# Tuning a nanobody against an ArsR/SmtB family repressor

The target, an ArsR/SmtB family metalloregulator from Gammaproteobacteria: MNQIDISPLALFKCLAQDTRLKTLLLLSEKGPLCVCDLTESLKLSQPKISRHLADLRACQLVTDERRGKWVYYHLNPALPHWVTSVLNTTLNNNSEYLGEALSQLCCATTCD

The starting nanobody: EVQLVESGGGLVQAGGSLRLSCVASGITISNRMMAWYRQPPGNERDWVATIHSSYTAYADSVKGRFTVSRDNAKNTLYLQMNSLEPEDTATYYCWDMRYNIWGQGTLVTVSS

This is the structural model for those sequences.
Amino acid sequence: MNQIDISPLALFKCLAQDTRLKTLLLLSEKGPLCVCDLTESLKLSQPKISRHLADLRACQLVTDERRGKWVYYHLNPALPHWVTSVLNTTLNNNSEYLGEALSQLCCATTCD
Amino acid sequence: EVQLVESGGGLVQAGGSLRLSCVASGITISNRMMAWYRQPPGNERDWVATIHSSYTAYADSVKGRFTVSRDNAKNTLYLQMNSLEPEDTATYYCWDMRYNIWGQGTLVTVSS
């Protein structure tokens, strides 16, 4: 697997949605998460979360791995480091944007 | 004062094995997205392998020959390299996604 080749425009178009951006920032900060983690963190329905995850996968920003009966989502390991730098700079300078979602996640149990 | 320090590089015959180490200080490496990259002489830095929590991914050129792992107690990331080929000759770098920090690199030379 080679690193993906994503244009800046494609990246920012994919990130221009509140749920998708928050999901990516949560995965950057916390590591792999399942759909139930994300529903608890973002307080959205499972079908809505699954739709946004499908969009992120179509953008090549996330991949998934099956662990037993659960599917875990994580940042695509083939992302070039400039993309991960954008996510980290956003996290470092916008802590309040993710604060509620992080507090709700820390109280949730993981899938399985 | 986060630092990553690679070691374990050297000269090895084709078909041989090496294990590279990346000792982290200033951060705890458990559950972090970390990767190995390599830069062949005169070329750009190429992705080799990524670990995030227990999930691992490999470039096609090293799949089945290289294994990334970590020892949380020693705060150390490893790259086990087996069946080395002259094309594996490169400076190998450890990378931490969250802080976008690179180690100094360790040179691996594979002779025919």

The site centred on two helical stretches of the target, around Ser28 to Lys30 and His81 to Asn92. Beside them lay strand residues such as Arg67 and His74, loops carrying Pro32 and Pro77, and the N-terminus. The nanobody's CDR2 initially faced the strands and prolines, while its CDR3 lay against the helices. Residues are numbered sequentially along each chain, not by an antibody scheme.

All structures and outcomes here were computed, and none was tested in the lab. Each variant was built on and compared with the best design so far, called the template.

## S30R and S53R

The first variant put arginine at two binder positions. Ser30, in CDR1, had no steady contact with the target, and Ser53, in CDR2, rested against the target's Pro32.

Predicted binding was stronger, and this variant became the template. Arg30 made no lasting contact either, but Arg53 packed against the target's Lys30 and hydrogen-bonded to its backbone, despite their like charges. The binder's Met33 and His52 also picked up the target's His74, while a few other contacts lapsed. Arg53's reach is a plausible explanation, although neither change was tried alone.

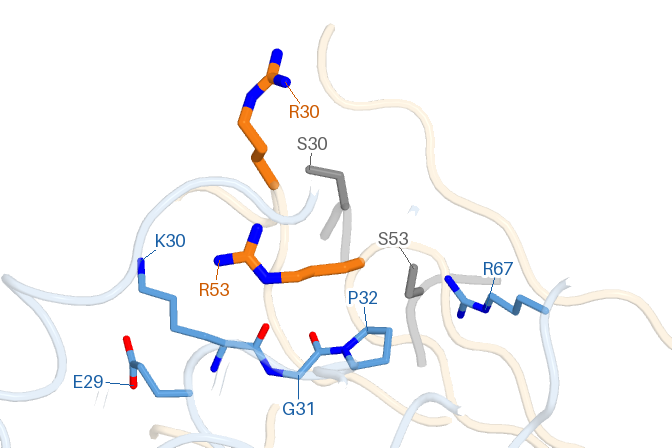
S53R and S30R, with old side chains in gray, new ones in orange and target residues, including Lys30 and Pro32, in blue. These views use one predicted model apiece and draw its polar contacts as dashes; some don't hold up in repeat predictions, and the text doesn't count them.

## N100H

In the template, Asn100 of CDR3 touched and hydrogen-bonded to the target's His81. This variant replaced it with histidine.

The calculation strongly disfavored the change and found no reliable binding pose. A bulkier ring may have been unable to reproduce the short amide's hydrogen bond so close to the helix.

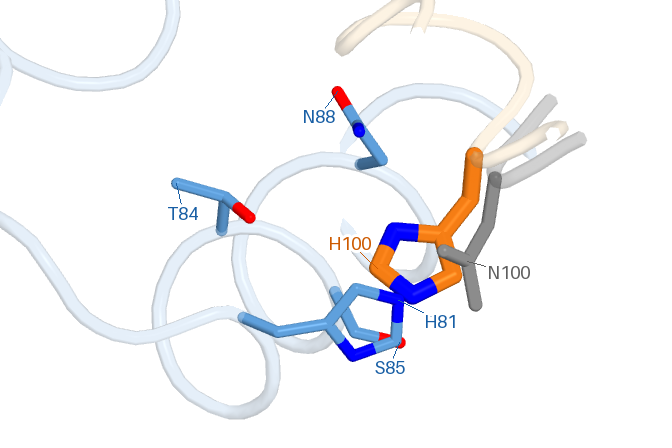
N100H beside the target's His81, Thr84, Ser85 and Asn88.

## Y55V

The binder's Tyr55, in CDR2, lay against the target's Pro32, His74 and Pro77 and formed a hydrogen bond with Thr63. Here it became valine.

Predicted binding was far weaker, and the template stayed as it was. The model could not place this variant with confidence. Valine is short and has no hydroxyl, so it probably could neither span both prolines nor reach Thr63.

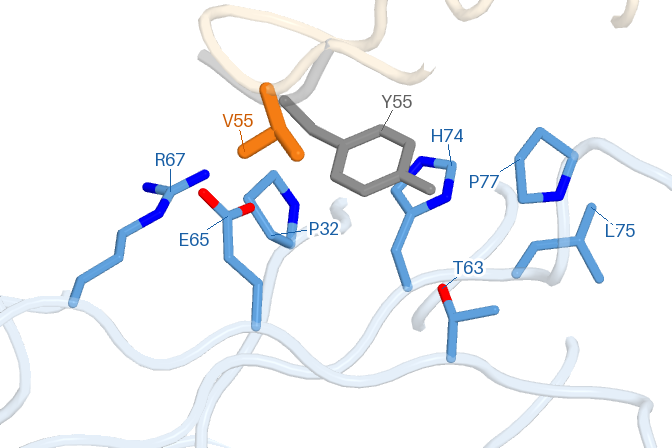
Y55V laid onto the template's pose, near the target's Pro32, Thr63, His74 and Pro77.

## N100D

This change turned the binder's Asn100, the partner of the target's His81, into aspartate.

It was predicted to stabilize the complex and was carried forward. Asp100 kept the hydrogen bond to His81, so the contacts alone reveal little about the gain. Aspartate is nearly the same shape as asparagine, and its carboxylate may be a better acceptor, especially if the histidine carries some positive charge.

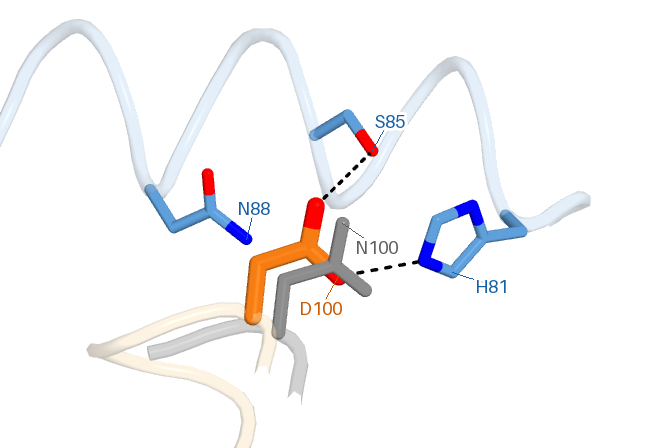
N100D with the target's His81, Ser85 and Asn88.

## M97F

Met97, in CDR3, touched the target's Asn88 and hydrogen-bonded to it through the binder's backbone. Phenylalanine took its place.

The modelled interface improved greatly, making this the new template. Phe97 retained the backbone bond and packed against Ser28, Thr84, Leu87, Asn88 and Leu91. Its neighbour Arg98 gained a hydrogen bond to the backbone of the target's Leu91. The broad, rigid ring seems to have filled a partly hydrophobic hollow between the helices that flexible methionine had left underused.

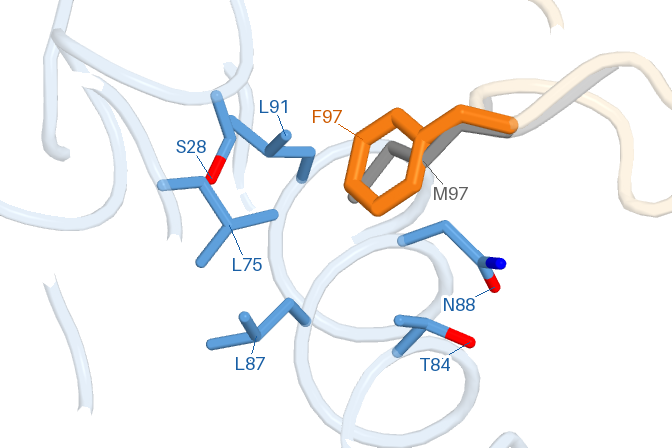
M97F among the target's Ser28, Thr84, Leu87, Asn88 and Leu91.

## Y55V and A59V

Two CDR2 residues became valine together. Tyr55 had contacted the target's Pro32, Thr63, His74 and Pro77, whereas Ala59 only grazed Met1.

The pair was predicted to destabilize the complex severely and was dropped. Val55 kept only His74, and Val59 still just brushed Met1. Elsewhere, the binder's Thr50 and Ala57 gained contacts with Pro77, but Met33 lost the target's Ser28 and His74. Since Y55V had already fared badly alone, the missing tyrosine was the likely cause.

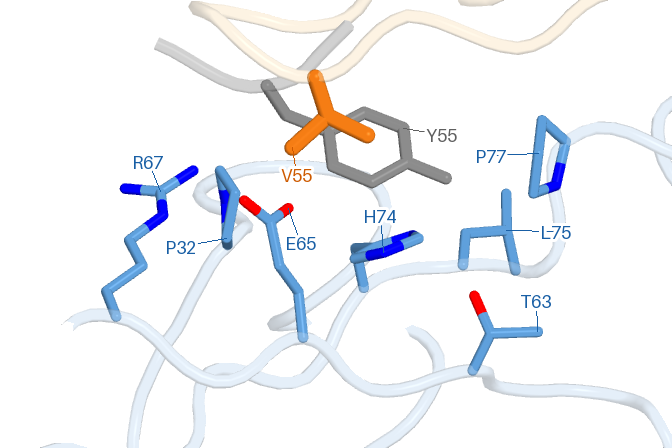
Y55V with the target's Pro32, Thr63, His74 and Pro77.

## Y55R and R98N

This variant changed both CDR2 and CDR3. Tyr55, lying across the target's prolines and His74, became arginine. Arg98 became asparagine; it had formed a salt bridge with the target's Glu29, packed on Leu91 and hydrogen-bonded to Asn92 and the Leu91 backbone.

Predicted binding fell sharply, and no dependable pose emerged. Arginine lacks tyrosine's aromatic ring, and asparagine lacks arginine's charge and length. Either loss could have mattered, and this variant could not separate them.

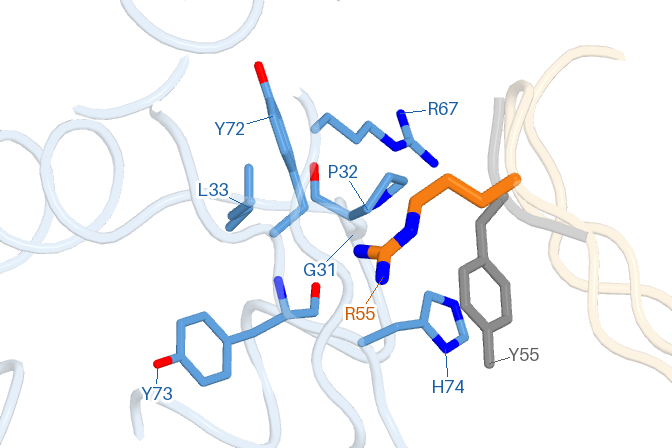
Y55R laid onto the template's pose, near the target's Pro32, Arg67 and His74.

## A57V and F97L

The binder's Ala57, in light contact with the target's Met1 and Pro77, was enlarged to valine. Phe97, seated between the helices against Leu87 and Leu91, became leucine.

The modelled interface deteriorated badly, leaving the nanobody without a convincing placement. Leucine may have covered too little of the hollow, or valine may have crowded Pro77. Neither change was tried separately.

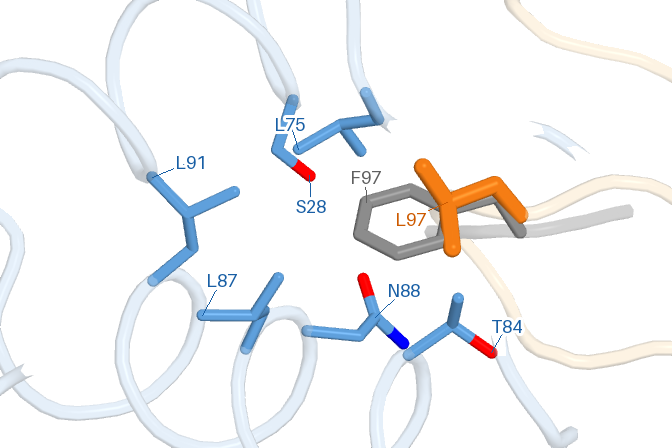
F97L with the target's Ser28, Thr84, Leu87 and Leu91.

## F97I

Here the only change was isoleucine for the binder's Phe97, whose contacts ran from the target's Ser28 across to Leu91.

This was heavily disfavored by the calculation, which settled on no clear pose. Hydrophobicity alone was apparently not enough. Isoleucine branches close to the backbone and probably could not reach in as methionine had, let alone supply phenylalanine's flat face.

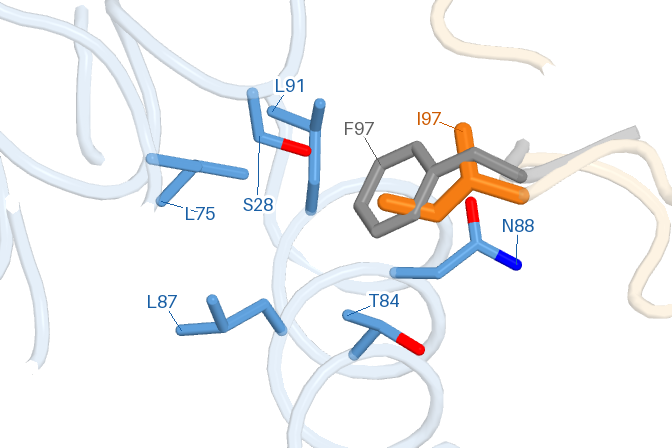
F97I facing the target's Ser28, Thr84, Leu87 and Leu91.

## T50D

Thr50, at the start of CDR2, packed against the target's Pro77. It was changed to aspartate.

The complex was predicted to be much less stable, and its arrangement became uncertain. A proline ring offers a carboxylate no hydrogen-bond donor, so the change probably traded a snug contact for a partly buried, unpaired charge.

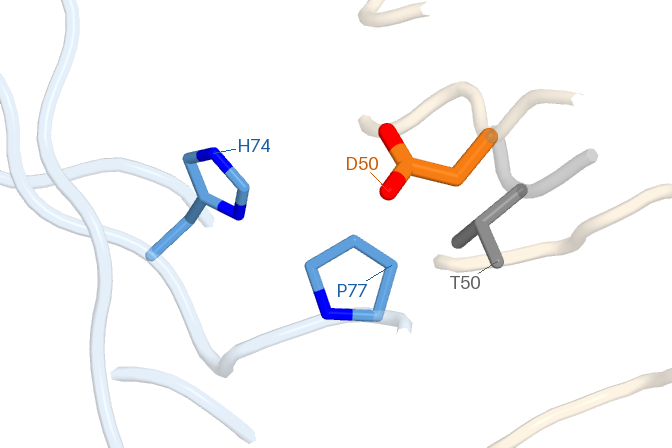
T50D next to the target's His74 and Pro77.

## Y55H

Histidine, a smaller aromatic residue, replaced the binder's Tyr55, which had bridged the target's Pro32, His74 and Pro77 and bonded to Thr63.

Predicted binding was much weaker. His55 still packed on Pro32 and His74 and made hydrogen bonds to Glu65 and His74, but it no longer reached Pro77 or Thr63. The binder's Met33 and His52 also lost their hold on His74. The new polar contacts apparently could not make up for tyrosine's size and reach.

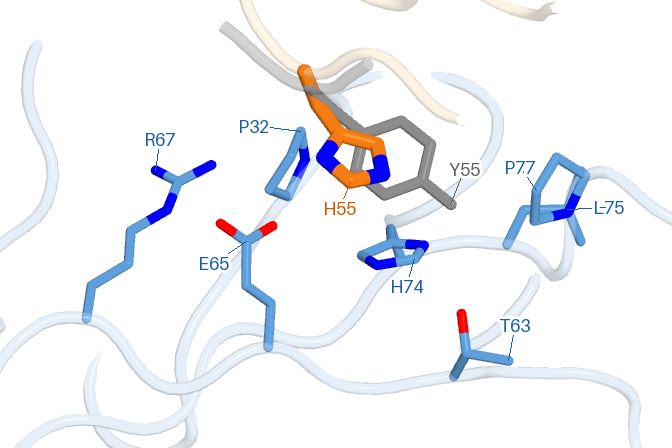
Y55H among the target's Pro32, Thr63, Glu65, His74 and Pro77.

## S54Q

Ser54, in CDR2, was hydrogen-bonded to the target's Arg67. This variant lengthened it to glutamine.

Predicted binding was essentially unchanged, so the template kept serine. Gln54 gave up Arg67 and rested on Pro32, while the binder's His52 gained a hydrogen bond to the backbone of the target's Gly31. Either these shifts offset each other or the Arg67 bond contributed little.

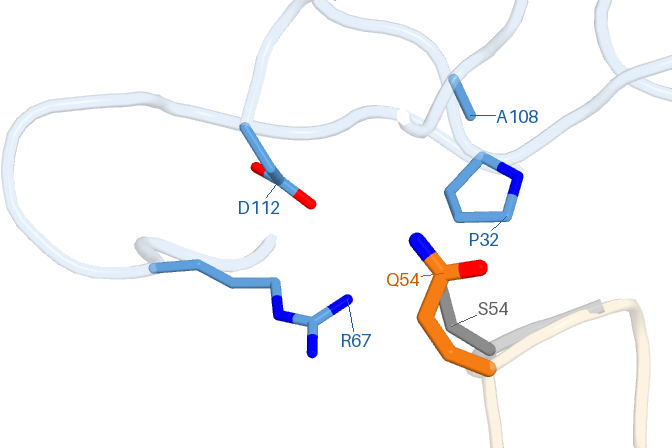
S54Q near the target's Pro32 and Arg67.

## D100I

In the current template, the binder's Asp100 hydrogen-bonded to both His81 and Ser85 of the target. Isoleucine was put in its place.

The modelled interface deteriorated sharply. Ile100 packed on Asn88 but could make neither hydrogen bond. Along CDR3, Trp95 lost the target's Thr84, Phe97 lost Leu87, and Arg98 exchanged its bond to the Leu91 backbone for one to Asn88. This suggests that a small polar residue at position 100 helped seat the whole loop.

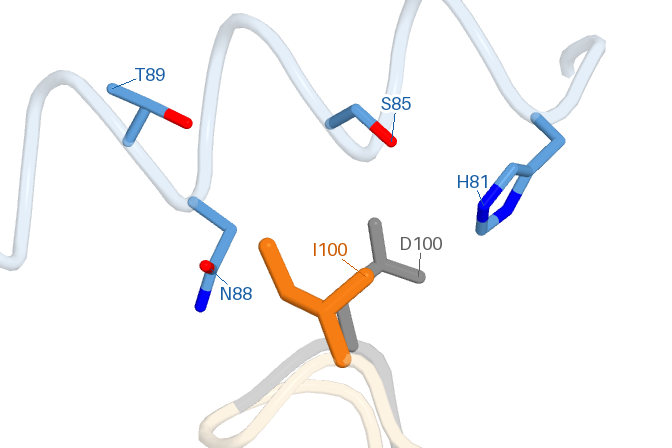
D100I beside the target's His81, Ser85 and Asn88.

## Y55N and Y58R

In CDR2, asparagine replaced Tyr55, with its contacts to the target's prolines, His74 and Thr63. Arginine replaced Tyr58, which was linked to the target's Met1 by a hydrogen bond between their backbones.

The calculation disfavored the combination by a wide margin. Arg58 preserved the backbone bond, but Asn55 contacted only His74, and the binder's Met33 and Trp47 shifted partners. Given the other results at position 55, losing that tyrosine was the likelier cause, though a cost from Y58R could not be excluded.

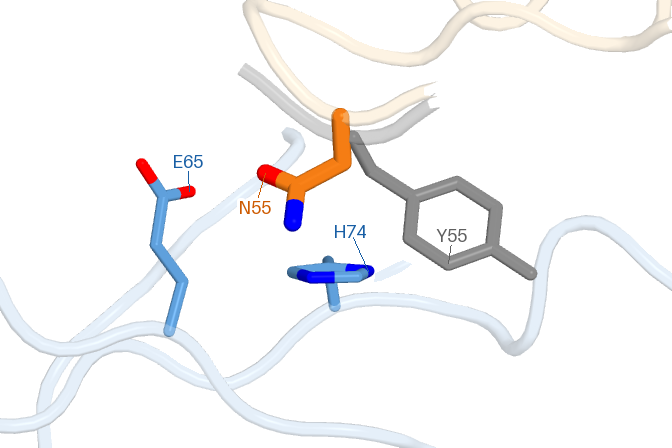
Y55N near the target's Glu65 and His74, with the template laid onto the variant's pose.

## R98D

The binder's Arg98, which paired with the target's Glu29 and bonded to Leu91 and Asn92, had its charge reversed by a change to aspartate.

The change was predicted to destabilize the complex greatly, and no trustworthy pose was found. Aspartate would be expected to repel Glu29 and is probably too short to preserve arginine's other side-chain contacts.

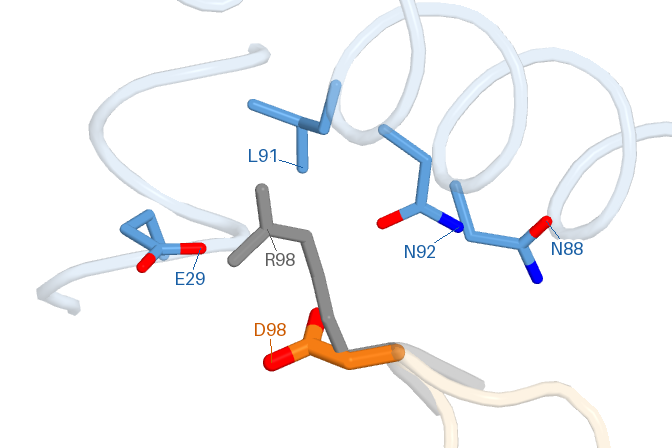
R98D laid onto the template's pose, with the target's Glu29, Leu91 and Asn92.

## W95S

Trp95, in CDR3, lay against the target's His81 and Thr84. It was changed to serine.

Far weaker binding was predicted, with no well-defined complex. Removing the large indole probably left a gap against the helix, and may also have deprived CDR3 of internal support.

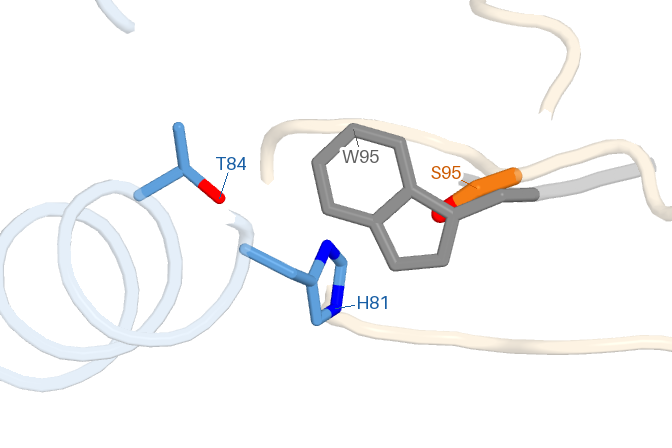
W95S opposite the target's His81 and Thr84.

## The resulting design

The best design carried S30R, S53R, M97F and N100D. Its interface was modelled with confidence, and its predicted binding was far stronger than that of the starting nanobody.

Its sequence: EVQLVESGGGLVQAGGSLRLSCVASGITIRNRMMAWYRQPPGNERDWVATIHRSYTAYADSVKGRFTVSRDNAKNTLYLQMNSLEPEDTATYYCWDFRYDIWGQGTLVTVSS

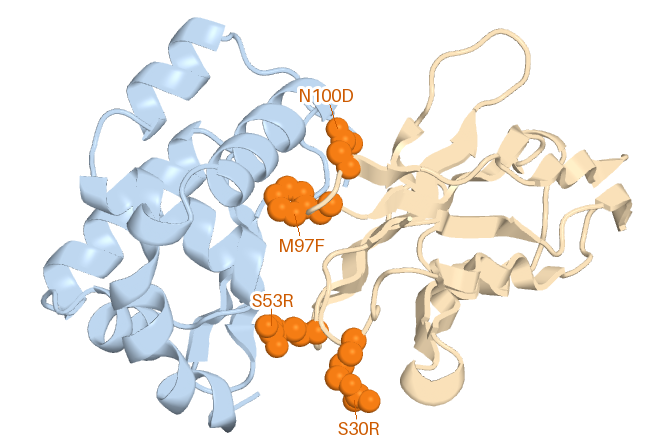
The whole final complex, with the target in pale blue, the binder in pale orange and side chains that differ from the start as orange spheres.

## What this target wants from a binder

Against the target's helices, the predictions favor a CDR3 that combines aromatic packing with well-placed charges. Position 97 did best with phenylalanine in the hollow by Leu87 and Leu91, and position 95 with tryptophan against His81 and Thr84. Beside them, the calculations prefer a long, positive arginine at 98 for Glu29 and a short, negative aspartate at 100 for His81 and Ser85.

In CDR2, they favor tyrosine at 55, spanning Pro32, His74 and Pro77 while bonding to Thr63, and an uncharged threonine at 50 against Pro77. Arginine at 53 may help through the Lys30 backbone, though it was only tried together with Arg30. Position 54 accepted either serine or glutamine.

The predictions argue against shrinking the aromatic residues at 55, 95 or 97, placing aspartate at 50 or 98, and putting a bulkier or nonpolar side chain at 100.